# An antibody Fv against a bacterial antibiotic biosynthesis monooxygenase

The starting design was an antibody Fv whose loops lay along a largely helical face of its target, a bacterial antibiotic biosynthesis monooxygenase. All structures and binding outcomes here were computed, not measured.

Target: MILEHAILPVVPGREAEFEAAFAEALTIISGMPGFVDLTLSRSIETPNAYLLLVHWERVEDHDPGFREAPEYGRWRELLHGHYEPFPVVEHFRQVASIGMSSEPAGADAREPADADGIHPTSAAATR

Starting design: VH: EVQLVESGGGLVKPGGSLRLSCAASGFTFSDSTMHWVRQTPEKRLEWVATIFASGSYTYFPDSVKGRFTISRDNAKNSLYLQMNSLRAEDTAVYYCARFAANEDGQSILGMGVWGQGTTVTVSS VL: DIVMTQTPLSLSVTPGQPASISCKSSQRLSNNKGFIFLNWYLQKPGQSPQLLIYYVSNRFSGVPDRFSGSGSGTDFTLKISRVEAEDVGVYYCMQIDLGTRTFGGGTKVEIK

This is the structural model for those sequences.
């Protein structure tokens, strides 16, 4: 499993439109081969900056897989015009993590937050 | 408090044109994705158009693409639907609608707030 | 093109009894492990539609917990655990795929 990472610098004043466009873009990326999950977070310190994290099964599922897919054209139409400057996309292999999915019968381990790890307003920035 | 009020409906002949308006109040219109949805006499709901906050991005189903245009005037808090080359199957109540948001403020795809509708009748 | 088929077309329910409404898509609404973007709406008599359930199973703000949604693949269900008089109206499912929004034909719920 590979992590795609990008900081998305949205043109100031276009944040609401970008978030709406990103919600639409989820219908594209969530159906792609090798897509696992995604989060999009808005920076507290820099409100026009967004952190995009996407998990793919393999790096080639993102690039060239998604980037060469017919669906990528619509992804670009929805999102590309919101960035200034164009984001840098990088890939990471996980080397450590802590935290465990708890499955205890006597705890609230199966609450909605555990069952839905992907938010509909999250998507990937690609070139 | 949030209000959407459609107007401009009426009787029009096939091949004719009509312009619908939607007046918005009680929210920041200039930040909001807006939609048009119609309800046929058979009570079927059909999505008609979507426009993003800036007005630069618009989307339509194939059934109206090329005949209908969606636009907005953020200074007037107004949404518009220009309908050309009207057909009998375009007869419906037309609703304007705003996007939905959850309690955490995240955008939800779909329509969260709907107007009262305006009736368009396309008939000879 | 995805077609959404709702059954039954109408449903008469005794107050306090459960109701179940089916929505079936002509194609699978998820690919691989992707999300399913399927919403439920209620249009009460003389009113505009209102959002009840989003993304299969999430209740929208202010929606009573007697409403629940479930489903996967092509088959989706809205359940009302105990129907009340205020629940009468027409229920619609709606799916979103690649920006296109498609409603089901509607299910009318009445009190008998």
């Amino acid at each position: 499993m590979i992590l795609e990472h990008a900081i998305l610098p949205v043109v100031p004043g276009r944040e609401a439109e970008f978030e709406a466009a990103f919600a639409e873009a989820l219908t594209i990326i969530s159906g792609m081969p090798g897509f696992v999950d995604l989060t999009l977070s808005r920076s507290i310190e820099t409100p026009n900056a967004y952190l995009l994290l996407v998990h793919w099964e393999r790096v080639e599922d993102h690039d060239p897989g998604f980037r060469e897919a017919p669906e990528y054209g619509r992804w670009r139409e929805l999102l590309h015009g919101h960035y200034e400057p164009f984001p840098v996309v990088e890939h990471f292999r996980q080397v450590a993590s802590i935290g465990m999915s708890s499955e205890p019968a006597g705890a609230d381990a199966r609450e909605p937050a555990d069952a839905d790890g992907i938010h509909p307003t999250s998507a990937a920035a690609t070139r | 408090e949030v209000q959407l009020v459609e107007s401009g409906g009426g009787l029009v002949k096939p091949g004719g044109s009509l312009r619908l308006s939607c007046a918005a109040s009680g929210f920041t219109f200039s930040d909001s994705t807006m939609h048009w949805v119609r309800q046929t006499p058979e009570k079927r709901l059909e999505w008609v158009a979507t426009i993003f906050a800036s007005g630069s991005y618009t989307y339509f189903p194939d059934s109206v693409k090329g005949r209908f245009t969606i636009s907005r005037d953020n200074a007037k808090n107004s949404l518009y639907l220009q309908m050309n080359s009207l057909r009998a199957e375009d007869t419906a109540v037309y609703y304007c609608a705003r996007f939905a948001a959850n309690e955490d403020g995240q955008s939800i795809l779909g329509m969260g707030v709907w107007g009262q509708g305006t009736t368009v009748t396309v008939s000879s | 093109d995805i077609v959404m088929t709702q059954t039954p077309l109408s449903l008469s329910v005794t107050p306090g009894q459960p109701a179940s409404i089916s929505c079936k898509s002509s194609q699978r609404l998820s690919n691989n492990k992707g999300f399913i973007f399927l919403n439920w709406y209620l249009q009460k008599p003389g009113q505009s539609p209102q959002l009840l359930i989003y993304y299969v199973s999430n209740r929208f703000s202010g929606v009573p917990d007697r409403f629940s949604g479930s489903g996967s693949g092509t088959d989706f269900t809205l359940k009302i655990s105990r129907v009340e008089a205020e629940d009468v109206g027409v229920y619609y499912c709606m799916q979103i795929d690649l920006g296109t929004r498609t409603f089901g034909g509607g299910t009318k719920v009445e009190i008998k």

H: and L: mark the antibody's heavy and light chains, and unprefixed residues belong to the target. Numbering is sequential along each chain.

In CDR-H2, H:Ala53 and H:Ser54 hydrogen-bonded to Glu17, while H:Phe52 lay across Glu17, Ala21, Glu24 and Leu78. Farther along the helix, L:Arg101 formed a salt bridge with Glu24, and L:Phe37 rested on Leu26 and Thr27. Each trial made one replacement in the best design so far, called the reference.

## Contacts around the binding loops

In trial 1, the binder was changed by L:p.Phe35Ile, and predicted binding was impaired. The CDR-L1 phenylalanine had only grazed Ser30, yet the isoleucine variant could not be placed reliably on the target. So faint a contact did not explain the loss.

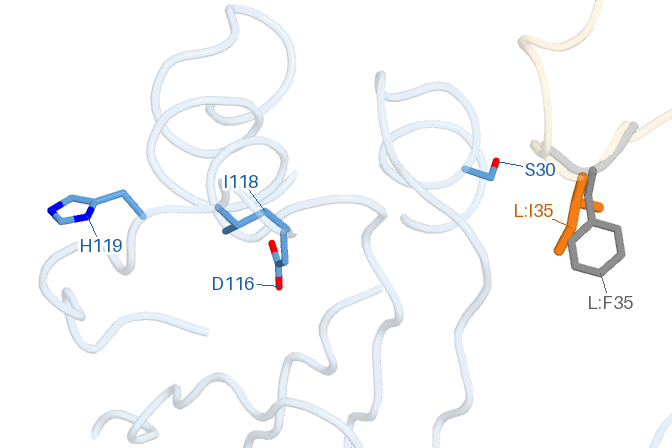
L:p.Phe35Ile, with the old side chain in gray, the new one in orange, and target Ser30, Asp116, Ile118 and His119 in blue. Each close-up shows one of several predicted models, with close polar atoms joined by dashes; the description keeps to bonds found in a majority of the models.

Trial 2 set H:p.Ala53His against the reference, and its modelled binding was far inferior. Alanine had hydrogen-bonded to Glu17 through the backbone, whereas histidine left the binding mode uncertain. The ring may have been too bulky for so close an approach.

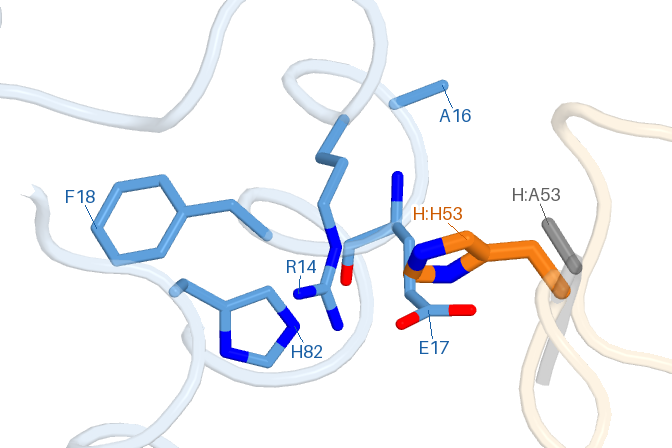
H:p.Ala53His, laid onto the reference pose near Arg14, Ala16 and Glu17.

The predicted outcome of H:p.Gly55Arg in trial 3 was a loss of binding. Glycine had brushed Glu17, and no dependable complex emerged with arginine, despite its complementary charge. The loop may have needed glycine's small size or backbone freedom.

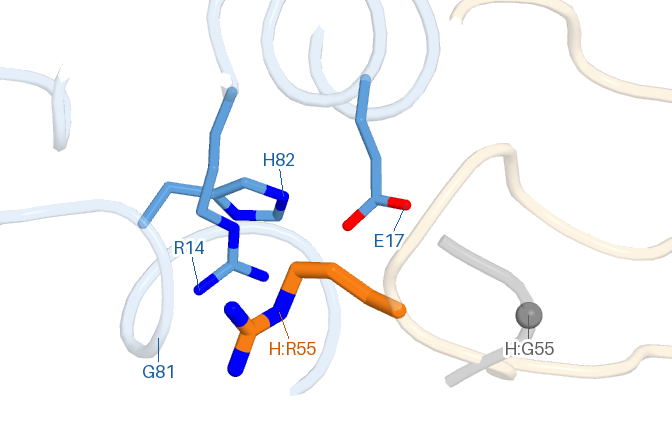
H:p.Gly55Arg, laid onto the reference pose near Arg14, Glu17 and His82.

Trial 4 introduced H:p.Ser32Tyr, and a large impairment of computed binding followed. This CDR-H1 serine had no lasting target contact, and the variant had no clear placement, so contacts offered no explanation.

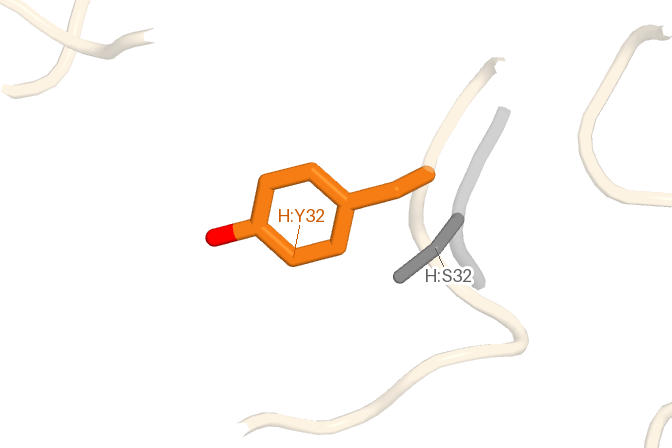
H:p.Ser32Tyr, with no target residue close enough to draw.

Compared with the reference in trial 5, L:p.Gly99Arg was predicted to be an inferior binder. The CDR-L3 glycine had lightly touched Glu24, Thr27 and Arg74, while the variant's orientation was unresolved. Crowding or repulsion from Arg74 could have outweighed any attraction to Glu24. The starting design remained the reference.

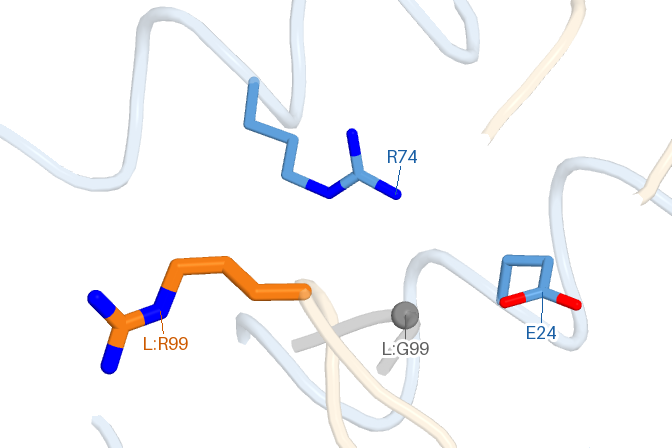
L:p.Gly99Arg, laid onto the reference pose beside Glu24 and Arg74.

## CDR-H2 around Glu17 and Leu78

The outcome of H:p.Tyr57Gln in trial 6 was an improvement in predicted binding. Tyrosine had leaned on Glu17 and His82. Glutamine instead hydrogen-bonded to the backbone of Glu77 and Leu78 and packed against Leu78, while H:Ser56 gained a hydrogen bond to Glu17. A flexible amide probably suited the exposed backbone better than a rigid ring. The replacement was carried forward.

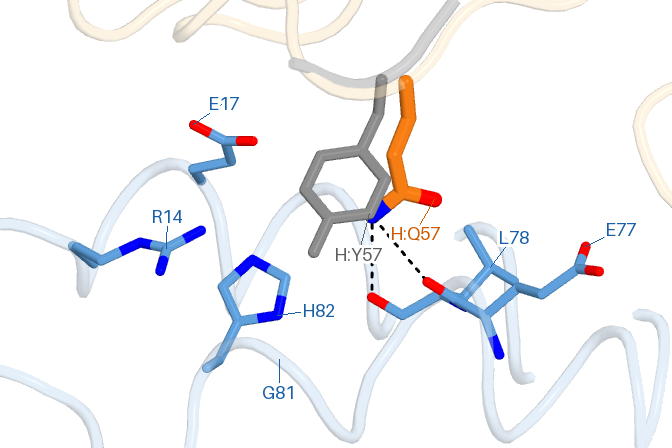
H:p.Tyr57Gln among Glu17, Glu77, Leu78 and His82.

Trial 7 changed the new reference by H:p.Phe52Tyr, and modelled binding was severely impaired. Phenylalanine had fitted among Glu17, Ala21, Glu24 and Leu78, but tyrosine yielded no trustworthy arrangement. Its hydroxyl needs both space and a polar partner, and the site may have lacked one of them.

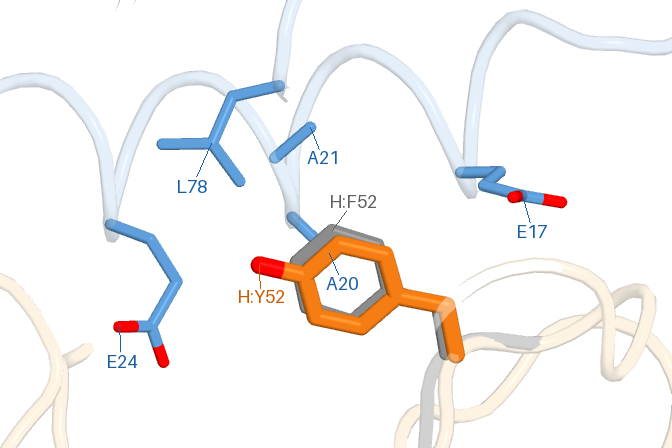
H:p.Phe52Tyr, laid onto the reference pose near Glu17, Ala21, Glu24 and Leu78.

In trial 8, H:p.Ser56Asp was about indistinguishable from the reference in predicted binding. Serine's hydrogen bond to Glu17 gave way to a close approach of two negative charges. That normally unfavorable exchange did not account for the neutral result, and serine was retained.

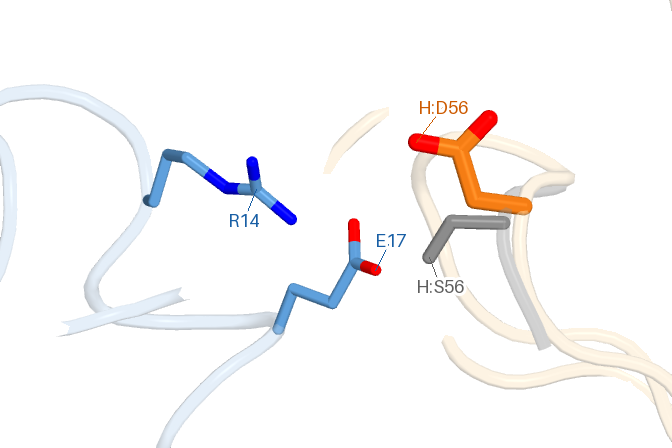
H:p.Ser56Asp beside Arg14 and Glu17.

## The heavy chain over the helix alanines

For H:p.Ser107Tyr in trial 9, the computed outcome was improved binding. The CDR-H3 serine had skimmed Glu19, Ala20 and Ala23, whereas tyrosine packed against both alanines. Their short side chains leave a shallow, nonpolar surface, which a broad ring plausibly covered better. L:Asn31 also regained its starting contact with Gly31, and this variant became the reference.

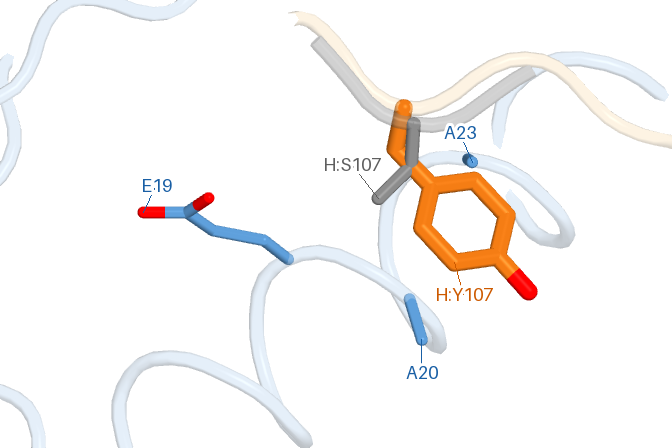
H:p.Ser107Tyr near Glu19, Ala20 and Ala23.

Trial 10 introduced H:p.Ala53Pro, and predicted binding was enhanced. Alanine by now made only a glancing contact with Glu17, while proline nestled against Ala16, Glu17 and Ala20. H:Phe52 gained packing with Ala20, as did H:Tyr59 and L:Leu98 with Glu24. The compact ring probably filled a space too small for histidine and may have stiffened the loop. Proline was kept.

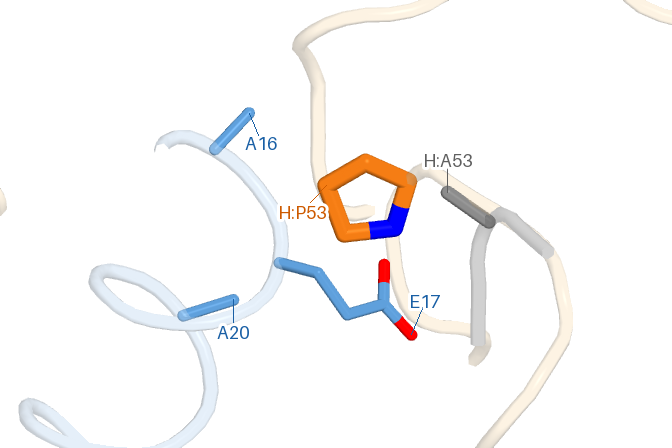
H:p.Ala53Pro beside Ala16, Glu17 and Ala20.

## The light chain from Glu24 to Gly31

Set against this reference in trial 11, L:p.Phe37His showed inferior modelled binding. Phenylalanine had covered Leu26, Thr27 and Ser30. Histidine kept only the first two, and the antibody shifted on the target, suggesting that the larger, more hydrophobic ring seated it better.

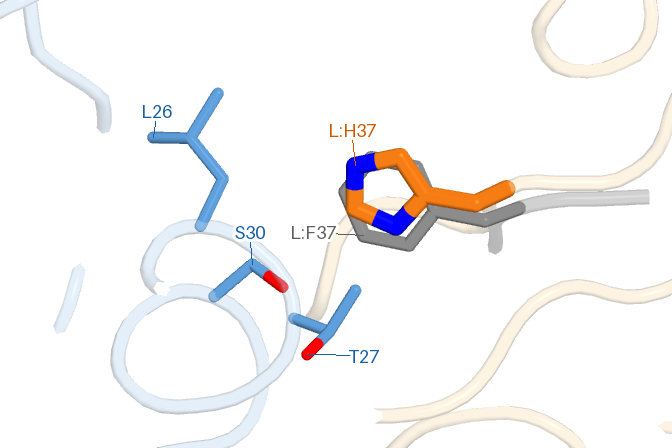
L:p.Phe37His near Leu26, Thr27 and Ser30.

The outcome of L:p.Arg101Ser in trial 12 was a loss of predicted binding. The salt bridge to Glu24 disappeared, and serine made no persistent contact, probably because it lacked both reach and charge. A new backbone hydrogen bond between H:Ser56 and Glu17 did not compensate.

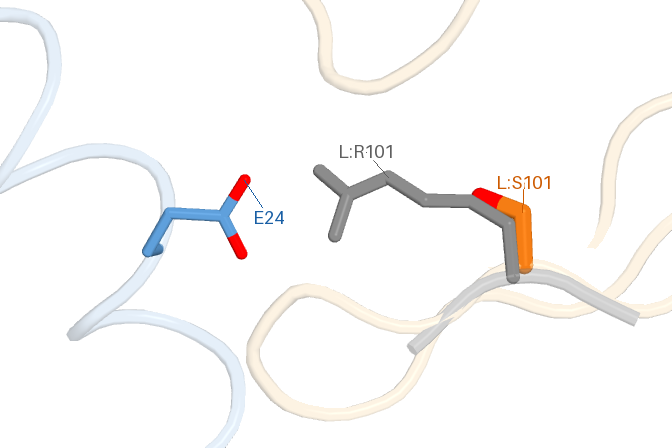
L:p.Arg101Ser with Glu24.

In trial 13, the binder was changed by L:p.Asn31Gln, with essentially no net effect on computed binding. Asparagine's contact with Gly31 had become marginal, and glutamine found no steady partner, so little seemed to rest on this side chain. L:Gly99 also lost a backbone hydrogen bond to Glu24, without evident cost. The reference stayed unchanged.

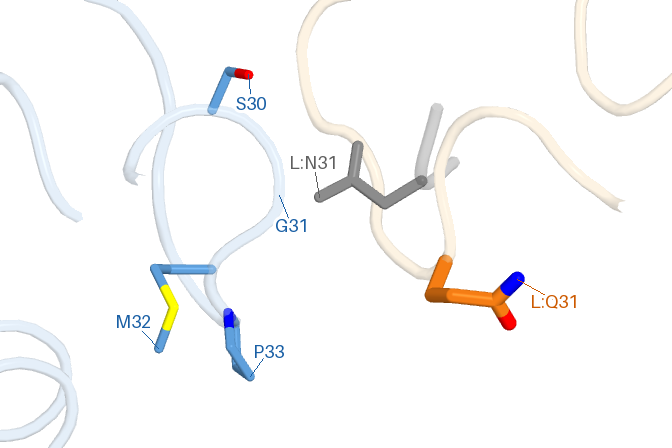
L:p.Asn31Gln near Ser30, Gly31, Met32 and Pro33.

## The helix face between the glutamates

Trial 14 compared H:p.Pro53Arg with the reference and found its predicted binding far inferior. Proline had fitted against Ala16, Glu17 and Ala20, but the arginine variant settled into no convincing position. As with histidine, excess bulk was the likely cause, even with an acidic partner nearby.

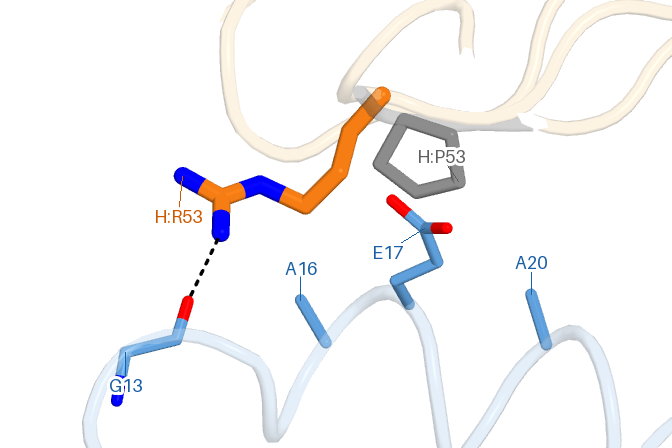
H:p.Pro53Arg near Gly13, Ala16, Glu17 and Ala20.

In trial 15, the outcome of H:p.Phe52Tyr, now alongside H:Pro53 and H:Tyr107, was again a loss of modelled binding, though a less severe one. Tyrosine preserved the packing with Glu17, Ala20 and Ala21, but both it and H:Tyr59 lost their packing with Glu24. The added neighboring contacts may have held the complex in place while the hydroxyl still disturbed the fit.

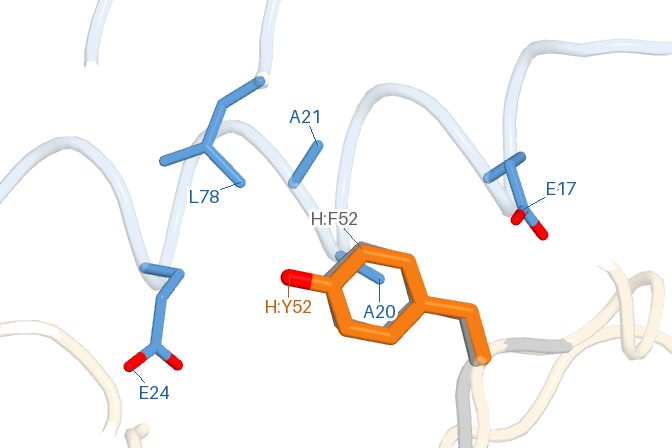
H:p.Phe52Tyr among Glu17, Ala20, Ala21, Glu24 and Leu78.

Trial 16 introduced L:p.Arg101Gln, and predicted binding was impaired. Glutamine made no stable contact in place of the Glu24 salt bridge, and L:Leu98 lost its packing against Glu24 and Arg74. Together with the serine result, this suggested that a neutral polar group could not stand in for the long, charged arginine.

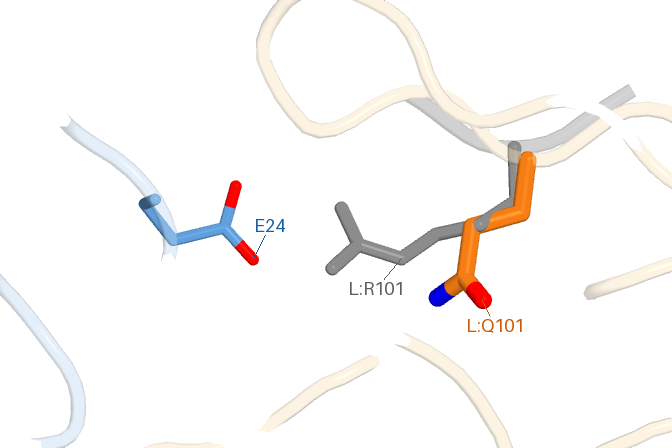
L:p.Arg101Gln with Glu24.

## The whole interface

The best design overall carried H:p.Ala53Pro/p.Tyr57Gln/p.Ser107Tyr. It was predicted to bind far better than the start, and its interface was modelled with confidence.

Final design: VH: EVQLVESGGGLVKPGGSLRLSCAASGFTFSDSTMHWVRQTPEKRLEWVATIFPSGSQTYFPDSVKGRFTISRDNAKNSLYLQMNSLRAEDTAVYYCARFAANEDGQYILGMGVWGQGTTVTVSS VL: DIVMTQTPLSLSVTPGQPASISCKSSQRLSNNKGFIFLNWYLQKPGQSPQLLIYYVSNRFSGVPDRFSGSGSGTDFTLKISRVEAEDVGVYYCMQIDLGTRTFGGGTKVEIK

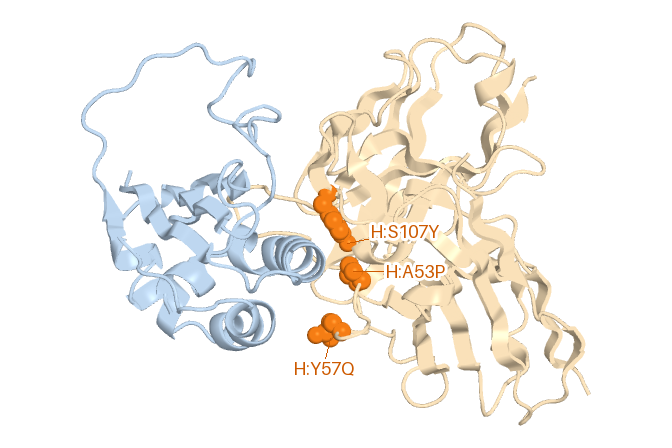
The final complex, with the target in pale blue, the binder in pale orange, and side chains that differ from the start as orange spheres.

The predictions favored close, nonpolar coverage of the target's alanine-rich helix, with phenylalanine at H:52, a compact proline at H:53 and an aromatic ring at H:107. They also favored partners for its glutamates: hydrogen bonds from H:Ser54 and the more tolerant H:56 position to Glu17, and a salt bridge from L:Arg101 to Glu24. Glutamine was preferred to tyrosine at H:57, although its hydrogen bonds were not among the final contacts. On the light chain, phenylalanine was preferred both at L:37, over Leu26, Thr27 and Ser30, and at L:35, which finally lay against the target's Ser30, Phe35 and Val36.

The predictions disfavored large side chains at H:32 and H:53, arginine in place of the glycines at H:55 and L:99, a hydroxyl on the H:52 ring, and removal of the positive charge at L:101.